Target, a DUF1090 family protein from Helicobacter: MNKIVMTFTMSLLSLNAGNLCDIKTKIIEQKISIAKQSNLKYTKEKLTIALNNHLKYCNDKDIIENQQKTINKLKDKLEDKEYDLQKAKFKGKDMDKISKLEQKVLDIKRELNLEISILELLKKEVNENNSKQL

Starting binder, a 69-residue minibinder: MKSLEEKIEIFQAELDEAQEMFKEVEKKLDTAEGEEAEELMERARTLEHLIVQYAFLLNTLIEEEEKQQ

Folding the sequences together gives this model.
């Protein structure tokens, strides 16, 4: 199996003059390139739609807040799915249903961790731009 | 408190695992029907998203490591 590794330069993000919309644009474009290289057609199409909406509606002031909203929605989804799992165990559902719920919980935790990492990246770019301006 | 090299190793391992799981889901989809097929397709979409996210973040960490050298 060929490993999916796409080489691109993050220097473009560090050189940006503090426009978070441009940084987010480059993040989405890089993800589209990864999806294309990996032949992930569903994800490429979804990211293309997301890019178009981002370019049309983006506001620098909303970028961090919107990322935090995404994280909060995932935390709520995780809580709901963990409740579903606990309820299924209490009712004695069969092992297949419990295993599928456990997998969904794990996937939500993975998504949450990834979105938190992206928030940290965005905050790092804000702090670096503020330091350069001062 | 993980070093940049440790973070790269962790994300690489997570990407490799997600790719293996995606291959397994695609294989099961070859023979799946009905509700099982729909569940597997949803799983595949989730894994596609995770693969792209892990690969993106891994690339940012590798680029950062190259700049420190």
């Amino acid at each position: 199996m060929n490993k999916i590794v796409m080489t691109f330069t993050m220097s473009l993000l560090s050189l940006n003059a503090g426009n978070l919309c441009d940084i987010k644009t480059k993040i989405i474009e890089q993800k589209i390139s990864i999806a294309k290289q990996s032949n992930l057609k569903y994800t490429k199409e979804k990211l293309t739609i997301a890019l178009n909406n981002h370019l049309k509606y983006c506001n620098d002031k909303d970028i961090i807040e919107n990322q935090q909203k995404t994280i909060n929605k995932l935390k709520d989804k995780l809580e709901d799915k963990e409740y579903d799992l606990q309820k299924a165990k209490f009712k004695g559902k069969d092992m297949d249903k419990i295993s599928k719920l456990e997998q969904k919980v794990l996937d939500i935790k993975r998504e949450l961790n990834l979105e938190i990492s992206i928030l940290e990246l965005l905050k790092k770019e804000v702090n670096e731009n503020n330091s350069k301006q001062l | 408190m993980k070093s940049l090299e440790e973070k790269i190793e962790i994300f690489q391992a997570e990407l490799d695992e997600a790719q293996e799981m995606f291959k397994e889901v695609e294989k099961k989809l070859d023979t799946a029907e009905g509700e099982e097929a729909e569940e597997l397709m949803e799983r595949a979409r989730t894994l596609e998203h995770l693969i792209v996210q892990y690969a993106f973040l891994l690339n940012t960490l590798i680029e950062e490591e190259e700049k420190q050298q």

The site was largely helical. The binder's second helix lay across the target's Ile27 to Thr43 and Asp107 to Lys124, a mix of hydrophobic and charged surface, while its first helix reached Arg110 and the target's N-terminus. All structures and binding effects here were computed, and none has been tested experimentally. Each round mutated the best design so far, called the reference.

Round 1 changed methionine 21 to glutamate, leucine 50 to phenylalanine, glutamine 53 to glycine and tyrosine 54 to phenylalanine. The complex was predicted to form more readily. Leu50 had rested on the target's Arg110 and Glu111, and the larger Phe50 also covered Asp107 and Leu114. Phe54 added the target's Arg110 to its Leu114 contact, while Glu21, like Met21, only grazed that arginine. Gly53 gave up hydrogen bonds to the target's Lys31 and Glu115. Flat rings suit the nonpolar stems of charged side chains, which may have outweighed that loss, though no mutation was tested alone. All four entered the reference.

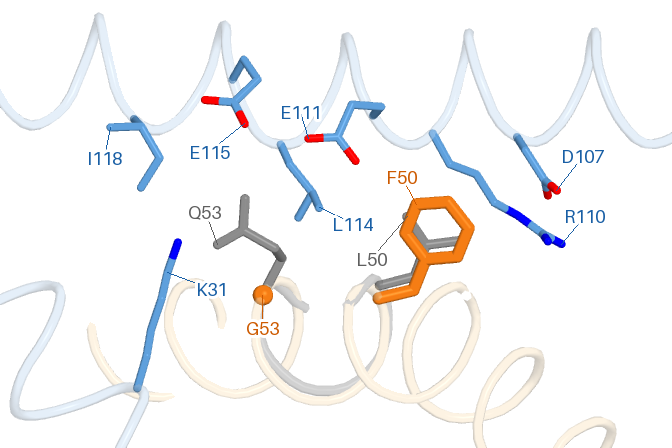
Leucine 50 to phenylalanine and glutamine 53 to glycine near the target's Lys31, Arg110, Glu111 and Leu114, with old side chains gray, new ones orange and target residues blue. In every panel, a dashed line is a polar contact in that particular model; only those that persist from model to model count as bonds in the text.

Round 2 tried glutamate 21 to aspartate, arginine 45 to valine and phenylalanine 54 to glycine. Relative to the reference, these seemed to disfavor the modeled complex. Asp21 gained a salt bridge to the target's Arg110, and Val45 stayed on its Tyr42. Gly54, however, lost most of the ring's packing, and nearby Phe50 slipped off the target's Asp107 and Glu111. The missing side chain at 54 was the likeliest cause.

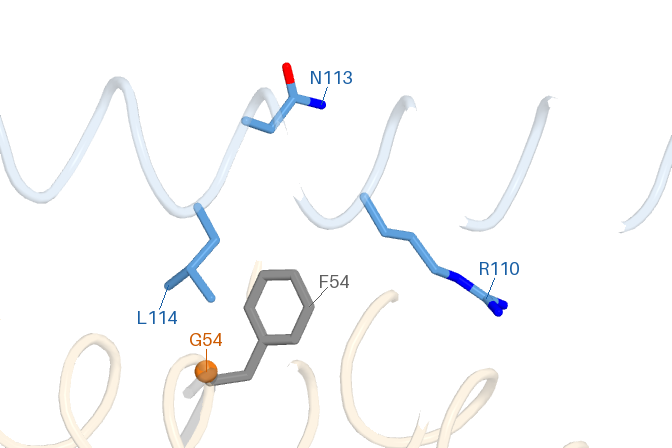
Phenylalanine 54 to glycine beside the target's Arg110, Asn113 and Leu114.

Round 3 combined glutamate 20 to aspartate, glutamate 48 to histidine and glycine 53 to proline. In the models, this variant bound far less favorably, and it could not be placed reliably. Glu20 had made no lasting contact, but Glu48 had lain against the target's Leu40 and Thr43, hydrogen bonding to the threonine's side chain and backbone. Histidine might not reproduce that geometry, and proline could have distorted the helix.

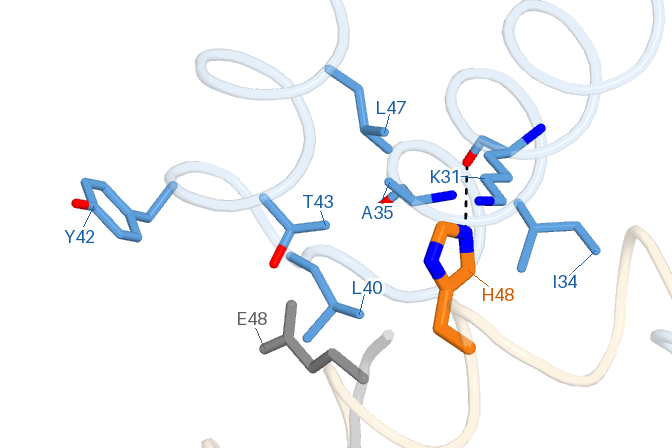
Glutamate 48 to histidine near the target's Leu40, Tyr42 and Thr43.

With phenylalanine 11 to methionine, glutamine 19 to asparagine and phenylalanine 54 to leucine in round 4, predicted affinity held about steady. Met11 lost light touches on the target's Asn113 and Ser117, and Asn19 left its Ile4. Leu54 let go of the target's Arg110 but kept Leu114, suggesting that an aliphatic side chain could stand in for the ring. The reference stayed, as it did after every tie.

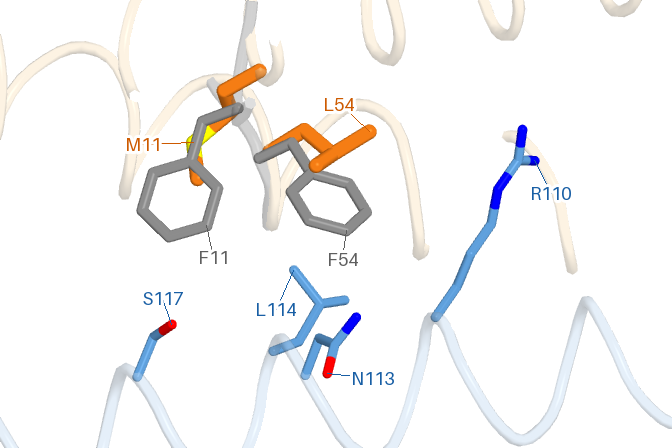
Phenylalanine 54 to leucine and phenylalanine 11 to methionine beside the target's Arg110, Asn113, Leu114 and Ser117.

Round 5 placed lysine 7 to histidine, glutamate 48 to glutamine and phenylalanine 56 to tryptophan in the reference, leaving computed binding roughly where it was. His7 lost a salt bridge to the target's Glu120. Gln48 kept the hydrogen bonds to the target's Thr43, so charge appeared dispensable there. Like Phe56, Trp56 sat among the target's Ile27, Gln30, Lys31, Ile118 and Leu121, and it added a hydrogen bond to Gln30.

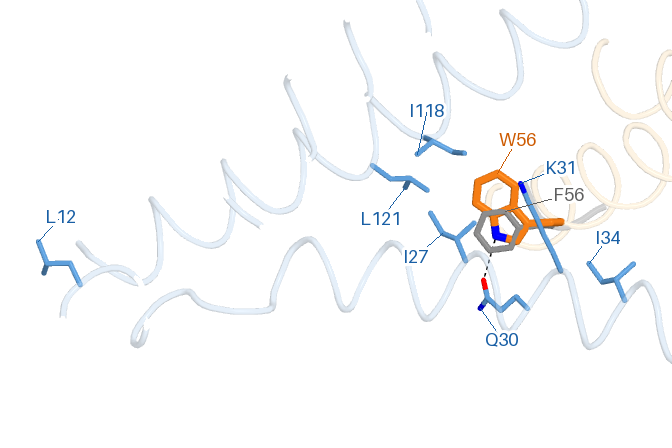
Phenylalanine 56 to tryptophan among the target's Ile27, Gln30, Lys31, Ile118 and Leu121.

Upon glutamine 12 to asparagine, glutamate 48 to histidine and phenylalanine 54 to leucine in round 6, the complex was predicted to form far less readily. No dependable binding position emerged. Gln12 had no stable contact to lose, and Leu54 had been tolerated earlier. Suspicion therefore fell on His48, now present without the proline, and its shorter, stiffer side chain.

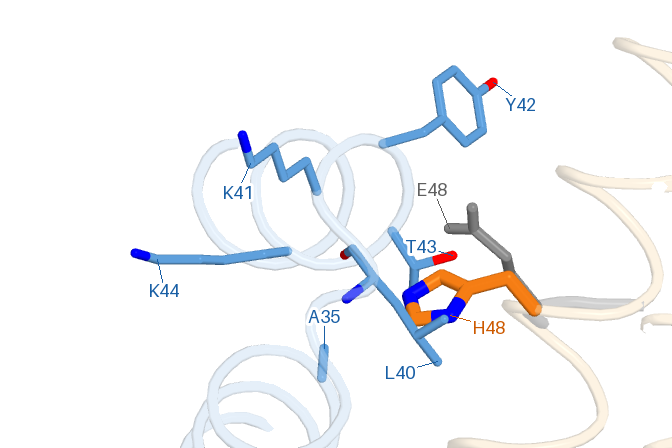
Glutamate 48 to histidine, overlaid on the reference's pose, near the target's Leu40, Tyr42 and Thr43.

Round 7 brought aspartate 16 to glutamine, glutamine 19 to serine, asparagine 59 to methionine and lysine 67 to valine. These seemed to leave the modeled complex largely unaffected. Met59 turned a glancing contact with the target's Ile34 into hydrophobic packing. Ser19 left the target's Ile4, Val67 lost faint contacts with its Leu13 and Ser14, and position 16 remained unengaged. Small gains and losses may have canceled.

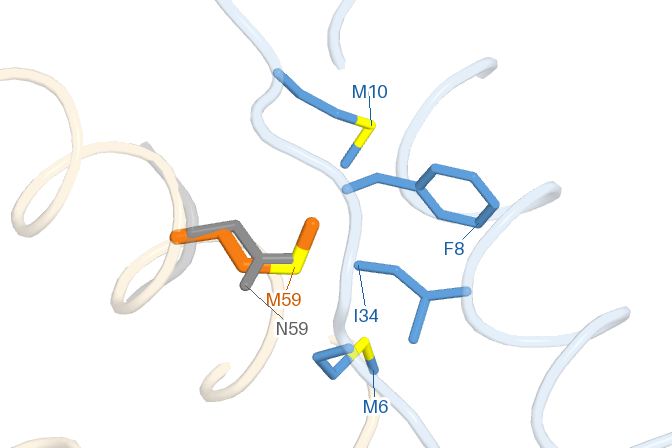
Asparagine 59 to methionine near the target's Met6, Phe8, Met10 and Ile34.

The round 8 variant carried glutamine 12 to leucine, valine 52 to lysine, phenylalanine 56 to isoleucine and glutamate 63 to glutamine. It was computed to bind much less favorably, with no trustworthy placement. Val52 had nestled against the target's Lys31, Ala35 and Thr43, where a lysine would bring extra length and a positive charge beside Lys31. Ile56 might also have underfilled the ring's hydrophobic patch. Either seemed likelier to matter than the peripheral mutations at 12 and 63.

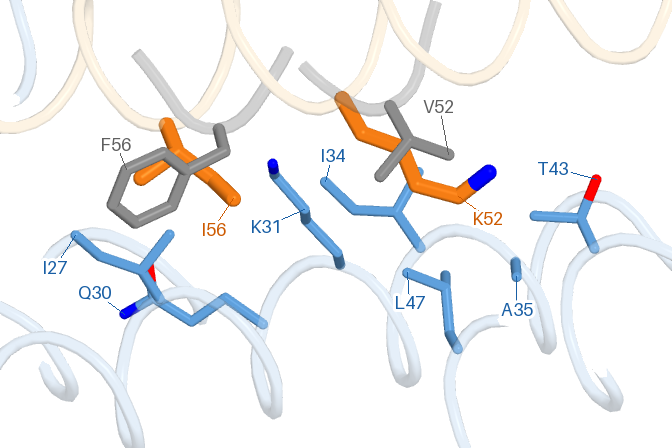
Valine 52 to lysine and phenylalanine 56 to isoleucine near the target's Ile27, Lys31, Ala35 and Thr43.

Round 9 introduced glutamine 19 to leucine, phenylalanine 50 to glutamate, leucine 57 to threonine and glutamate 63 to tyrosine. Predicted affinity fell. Glu50 formed a salt bridge with the target's Arg110, but sat near the like-charged Asp107 and lost Glu111 and Leu114. Thr57 traded packing on the target's Leu114 and Ser117 for a hydrogen bond to the serine. Leu19 and Tyr63 shifted contacts near the target's N-terminus. The new polar bonds apparently did not repay the lost packing.

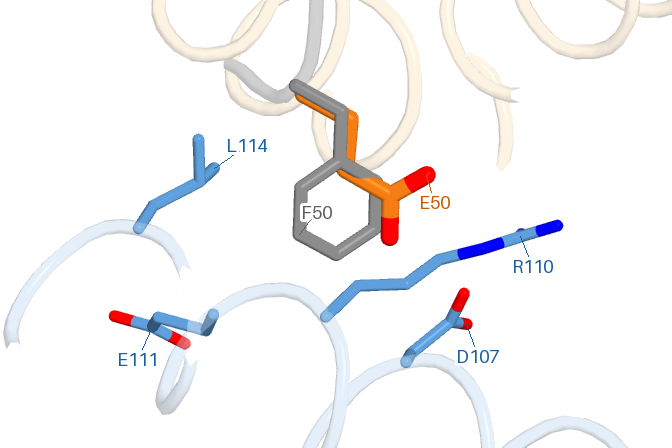
Phenylalanine 50 to glutamate among the target's Asp107, Arg110, Glu111 and Leu114.

In round 10, aspartate 16 to asparagine, phenylalanine 54 to tyrosine and leucine 57 to isoleucine left modeled binding about where it was. Asn16 stayed clear of the target. Tyr54 kept the ring's contacts with the target's Arg110 and Leu114, while Ile57 held Ser117 but lost Leu114. With the tyrosine tolerated, removing its hydroxyl looked an unlikely explanation for round 1.

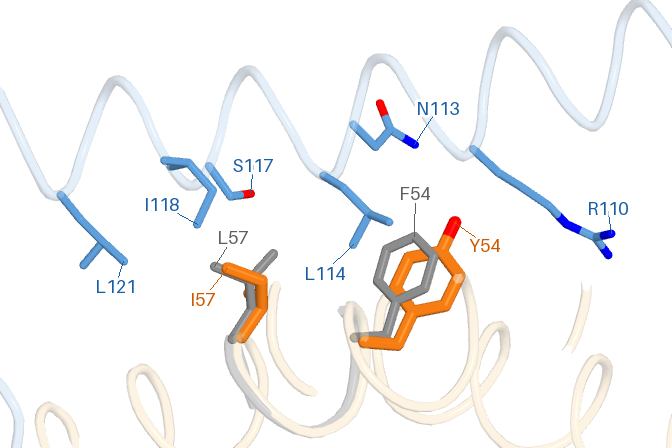
Leucine 57 to isoleucine and phenylalanine 54 to tyrosine near the target's Arg110, Leu114 and Ser117.

Upon arginine 45 to tyrosine, valine 52 to phenylalanine and lysine 67 to tyrosine in round 11, the complex was expected to form much less readily. The binder shifted on the target. Phe52 contacted the target's Lys31 and Ile34 but lost Ala35 and Thr43, and neither tyrosine found a lasting partner. The binder's His49 also lost its hydrogen bond to the target's Glu111. Together with round 8, this suggested little spare room at 52.

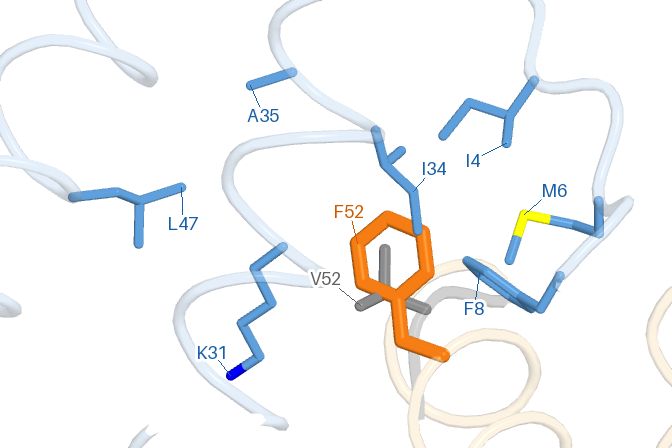
Valine 52 to phenylalanine beside the target's Lys31, Ile34 and Ala35.

Round 12 tested glutamate 14 to phenylalanine, aspartate 16 to serine and arginine 45 to lysine, which seemed to have little effect on predicted complex formation. Phe14 replaced a salt bridge to the target's Arg110 with packing on Arg110 and Asn113, perhaps an even trade. Lys45 lay on the target's Tyr42 as arginine had, and Ser16 made no persistent contact.

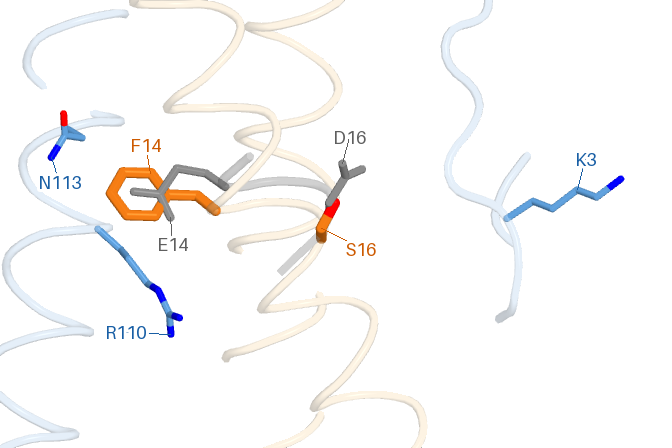
Glutamate 14 to phenylalanine and aspartate 16 to serine with the target's Lys3, Arg110 and Asn113.

Round 13 changed aspartate 16 to glutamate, glutamate 17 to aspartate, glutamate 63 to lysine and glutamate 64 to aspartate. In the models, this variant bound about as favorably as the reference. The shorter Asp17 lost a salt bridge to the target's Arg110, whereas Asp64 kept one to Lys124. Lys63 left the target's Ser11, and Glu16 remained unengaged. These outlying contacts appeared to contribute little.

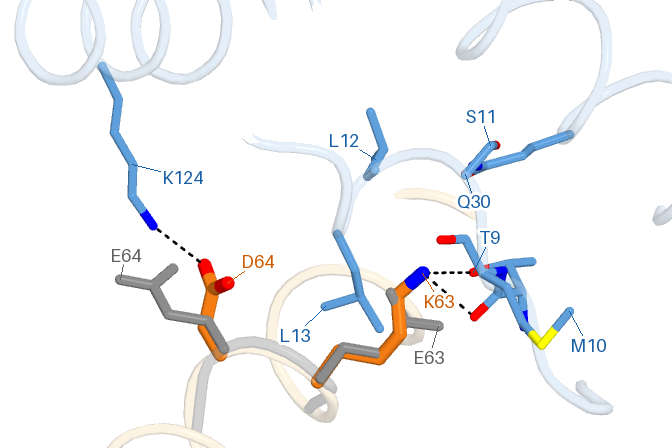
Glutamate 63 to lysine and glutamate 64 to aspartate near the target's Ser11, Leu13 and Lys124.

With alanine 18 to asparagine, leucine 57 to isoleucine and glutamate 66 to lysine in round 14, predicted affinity rose. Ile57 exchanged the target's Leu114 for Ile118 while keeping Ser117. Asn18 just brushed the target's Arg110, and Lys66 had no regular partner. Elsewhere, the binder's Phe22 gained the target's Met1 and Phe50 lost Leu114. Since Ile57 had also appeared in the round 10 tie, the contacts did not clearly explain the gain. All three mutations joined the reference.

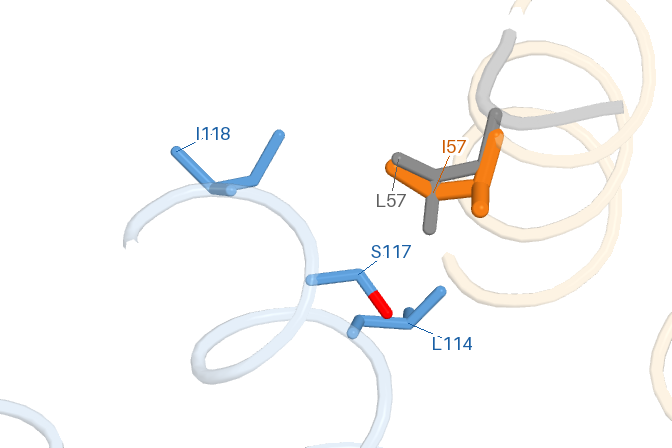
Leucine 57 to isoleucine beside the target's Leu114, Ser117 and Ile118.

Round 15 placed lysine 23 to asparagine, arginine 45 to asparagine and histidine 49 to glycine in that reference, and computed binding hardly moved. Gly49 lost the histidine's packing and hydrogen bond with the target's Glu111, but its backbone hydrogen bonded to Thr43, possibly compensating. Asn45 stayed on the target's Tyr42, and position 23 still only skimmed the N-terminus.

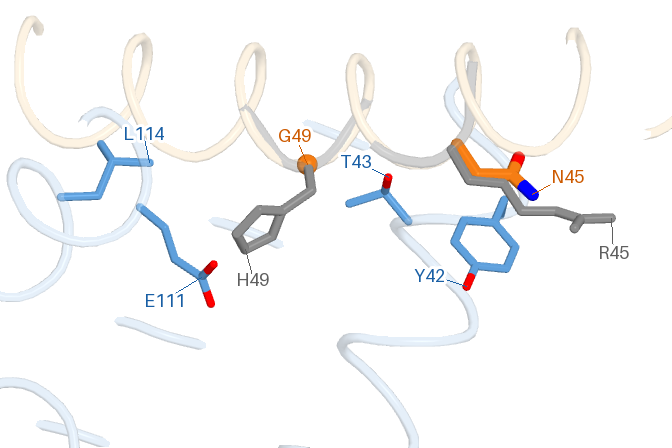
Histidine 49 to glycine and arginine 45 to asparagine near the target's Tyr42, Thr43 and Glu111.

Upon glutamine 12 to arginine, arginine 45 to asparagine and glutamate 65 to tyrosine in round 16, the complex was predicted to form about as readily. Arg12 lost a faint touch on the target's Lys3, and position 65 stayed out of contact. Asn45 again met the target's Tyr42, suggesting that this contact needed no positive charge.

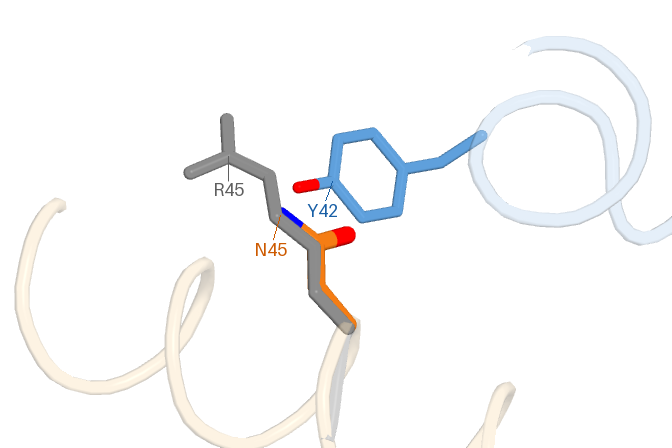
Arginine 45 to asparagine beside the target's Tyr42.

Round 17 combined lysine 23 to asparagine, arginine 45 to asparagine and threonine 60 to valine, which seemed to leave the modeled complex essentially unaffected. Thr60 had grazed the target's Met10, whereas the nonpolar Val60 settled against Leu121. Asn45 kept the target's Tyr42, but the binder's Phe22 and Asn23 both lost Met1, perhaps offsetting the new packing.

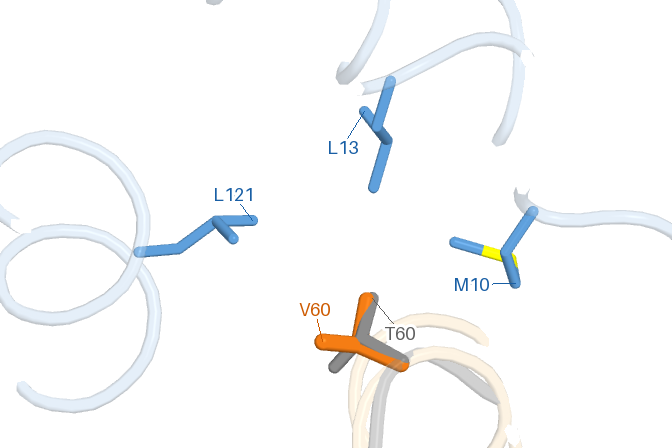
Threonine 60 to valine near the target's Met10, Leu13 and Leu121.

The best design came from round 14. It carried Asn18, Glu21, Phe50, Gly53, Phe54, Ile57 and Lys66, and was predicted to bind better than the start, with a confidently modeled interface.

Final binder: MKSLEEKIEIFQAELDENQEEFKEVEKKLDTAEGEEAEELMERARTLEHFIVGFAFILNTLIEEEKKQQ

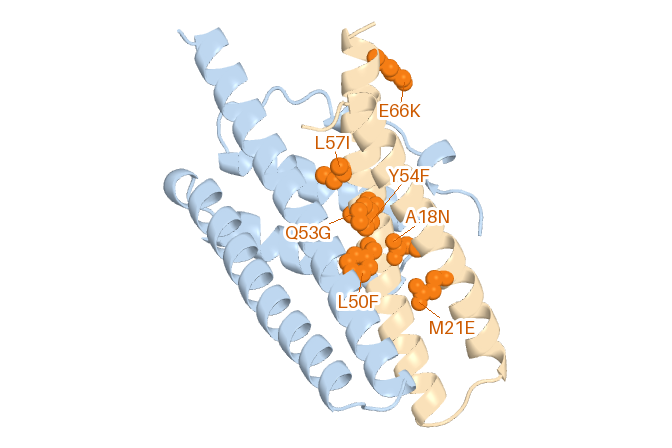
The whole final complex, with the target pale blue, the binder pale orange and side chains that differ from the start as orange spheres.

The predictions favored a binder whose second helix carried the interface through close packing. They preferred phenylalanine at 50 over the target's Asp107, Arg110 and Glu111, a sizable hydrophobic or aromatic residue at 54 against Leu114, and leucine or isoleucine at 57 by Ser117. Position 56 suited an aromatic ring between the target's Ile27 and Leu121, position 52 a compact valine, and position 48 a glutamate or glutamine able to hydrogen bond to Thr43. Position 45 accepted arginine, lysine or asparagine, and outlying salt bridges were fairly forgiving.

Because mutations came in groups, the cautions are inferences. The models argued against histidine at 48, large or charged residues at 52, proline within the second helix, glycine at 54, and giving up packing at 50 and 57 for polar bonds.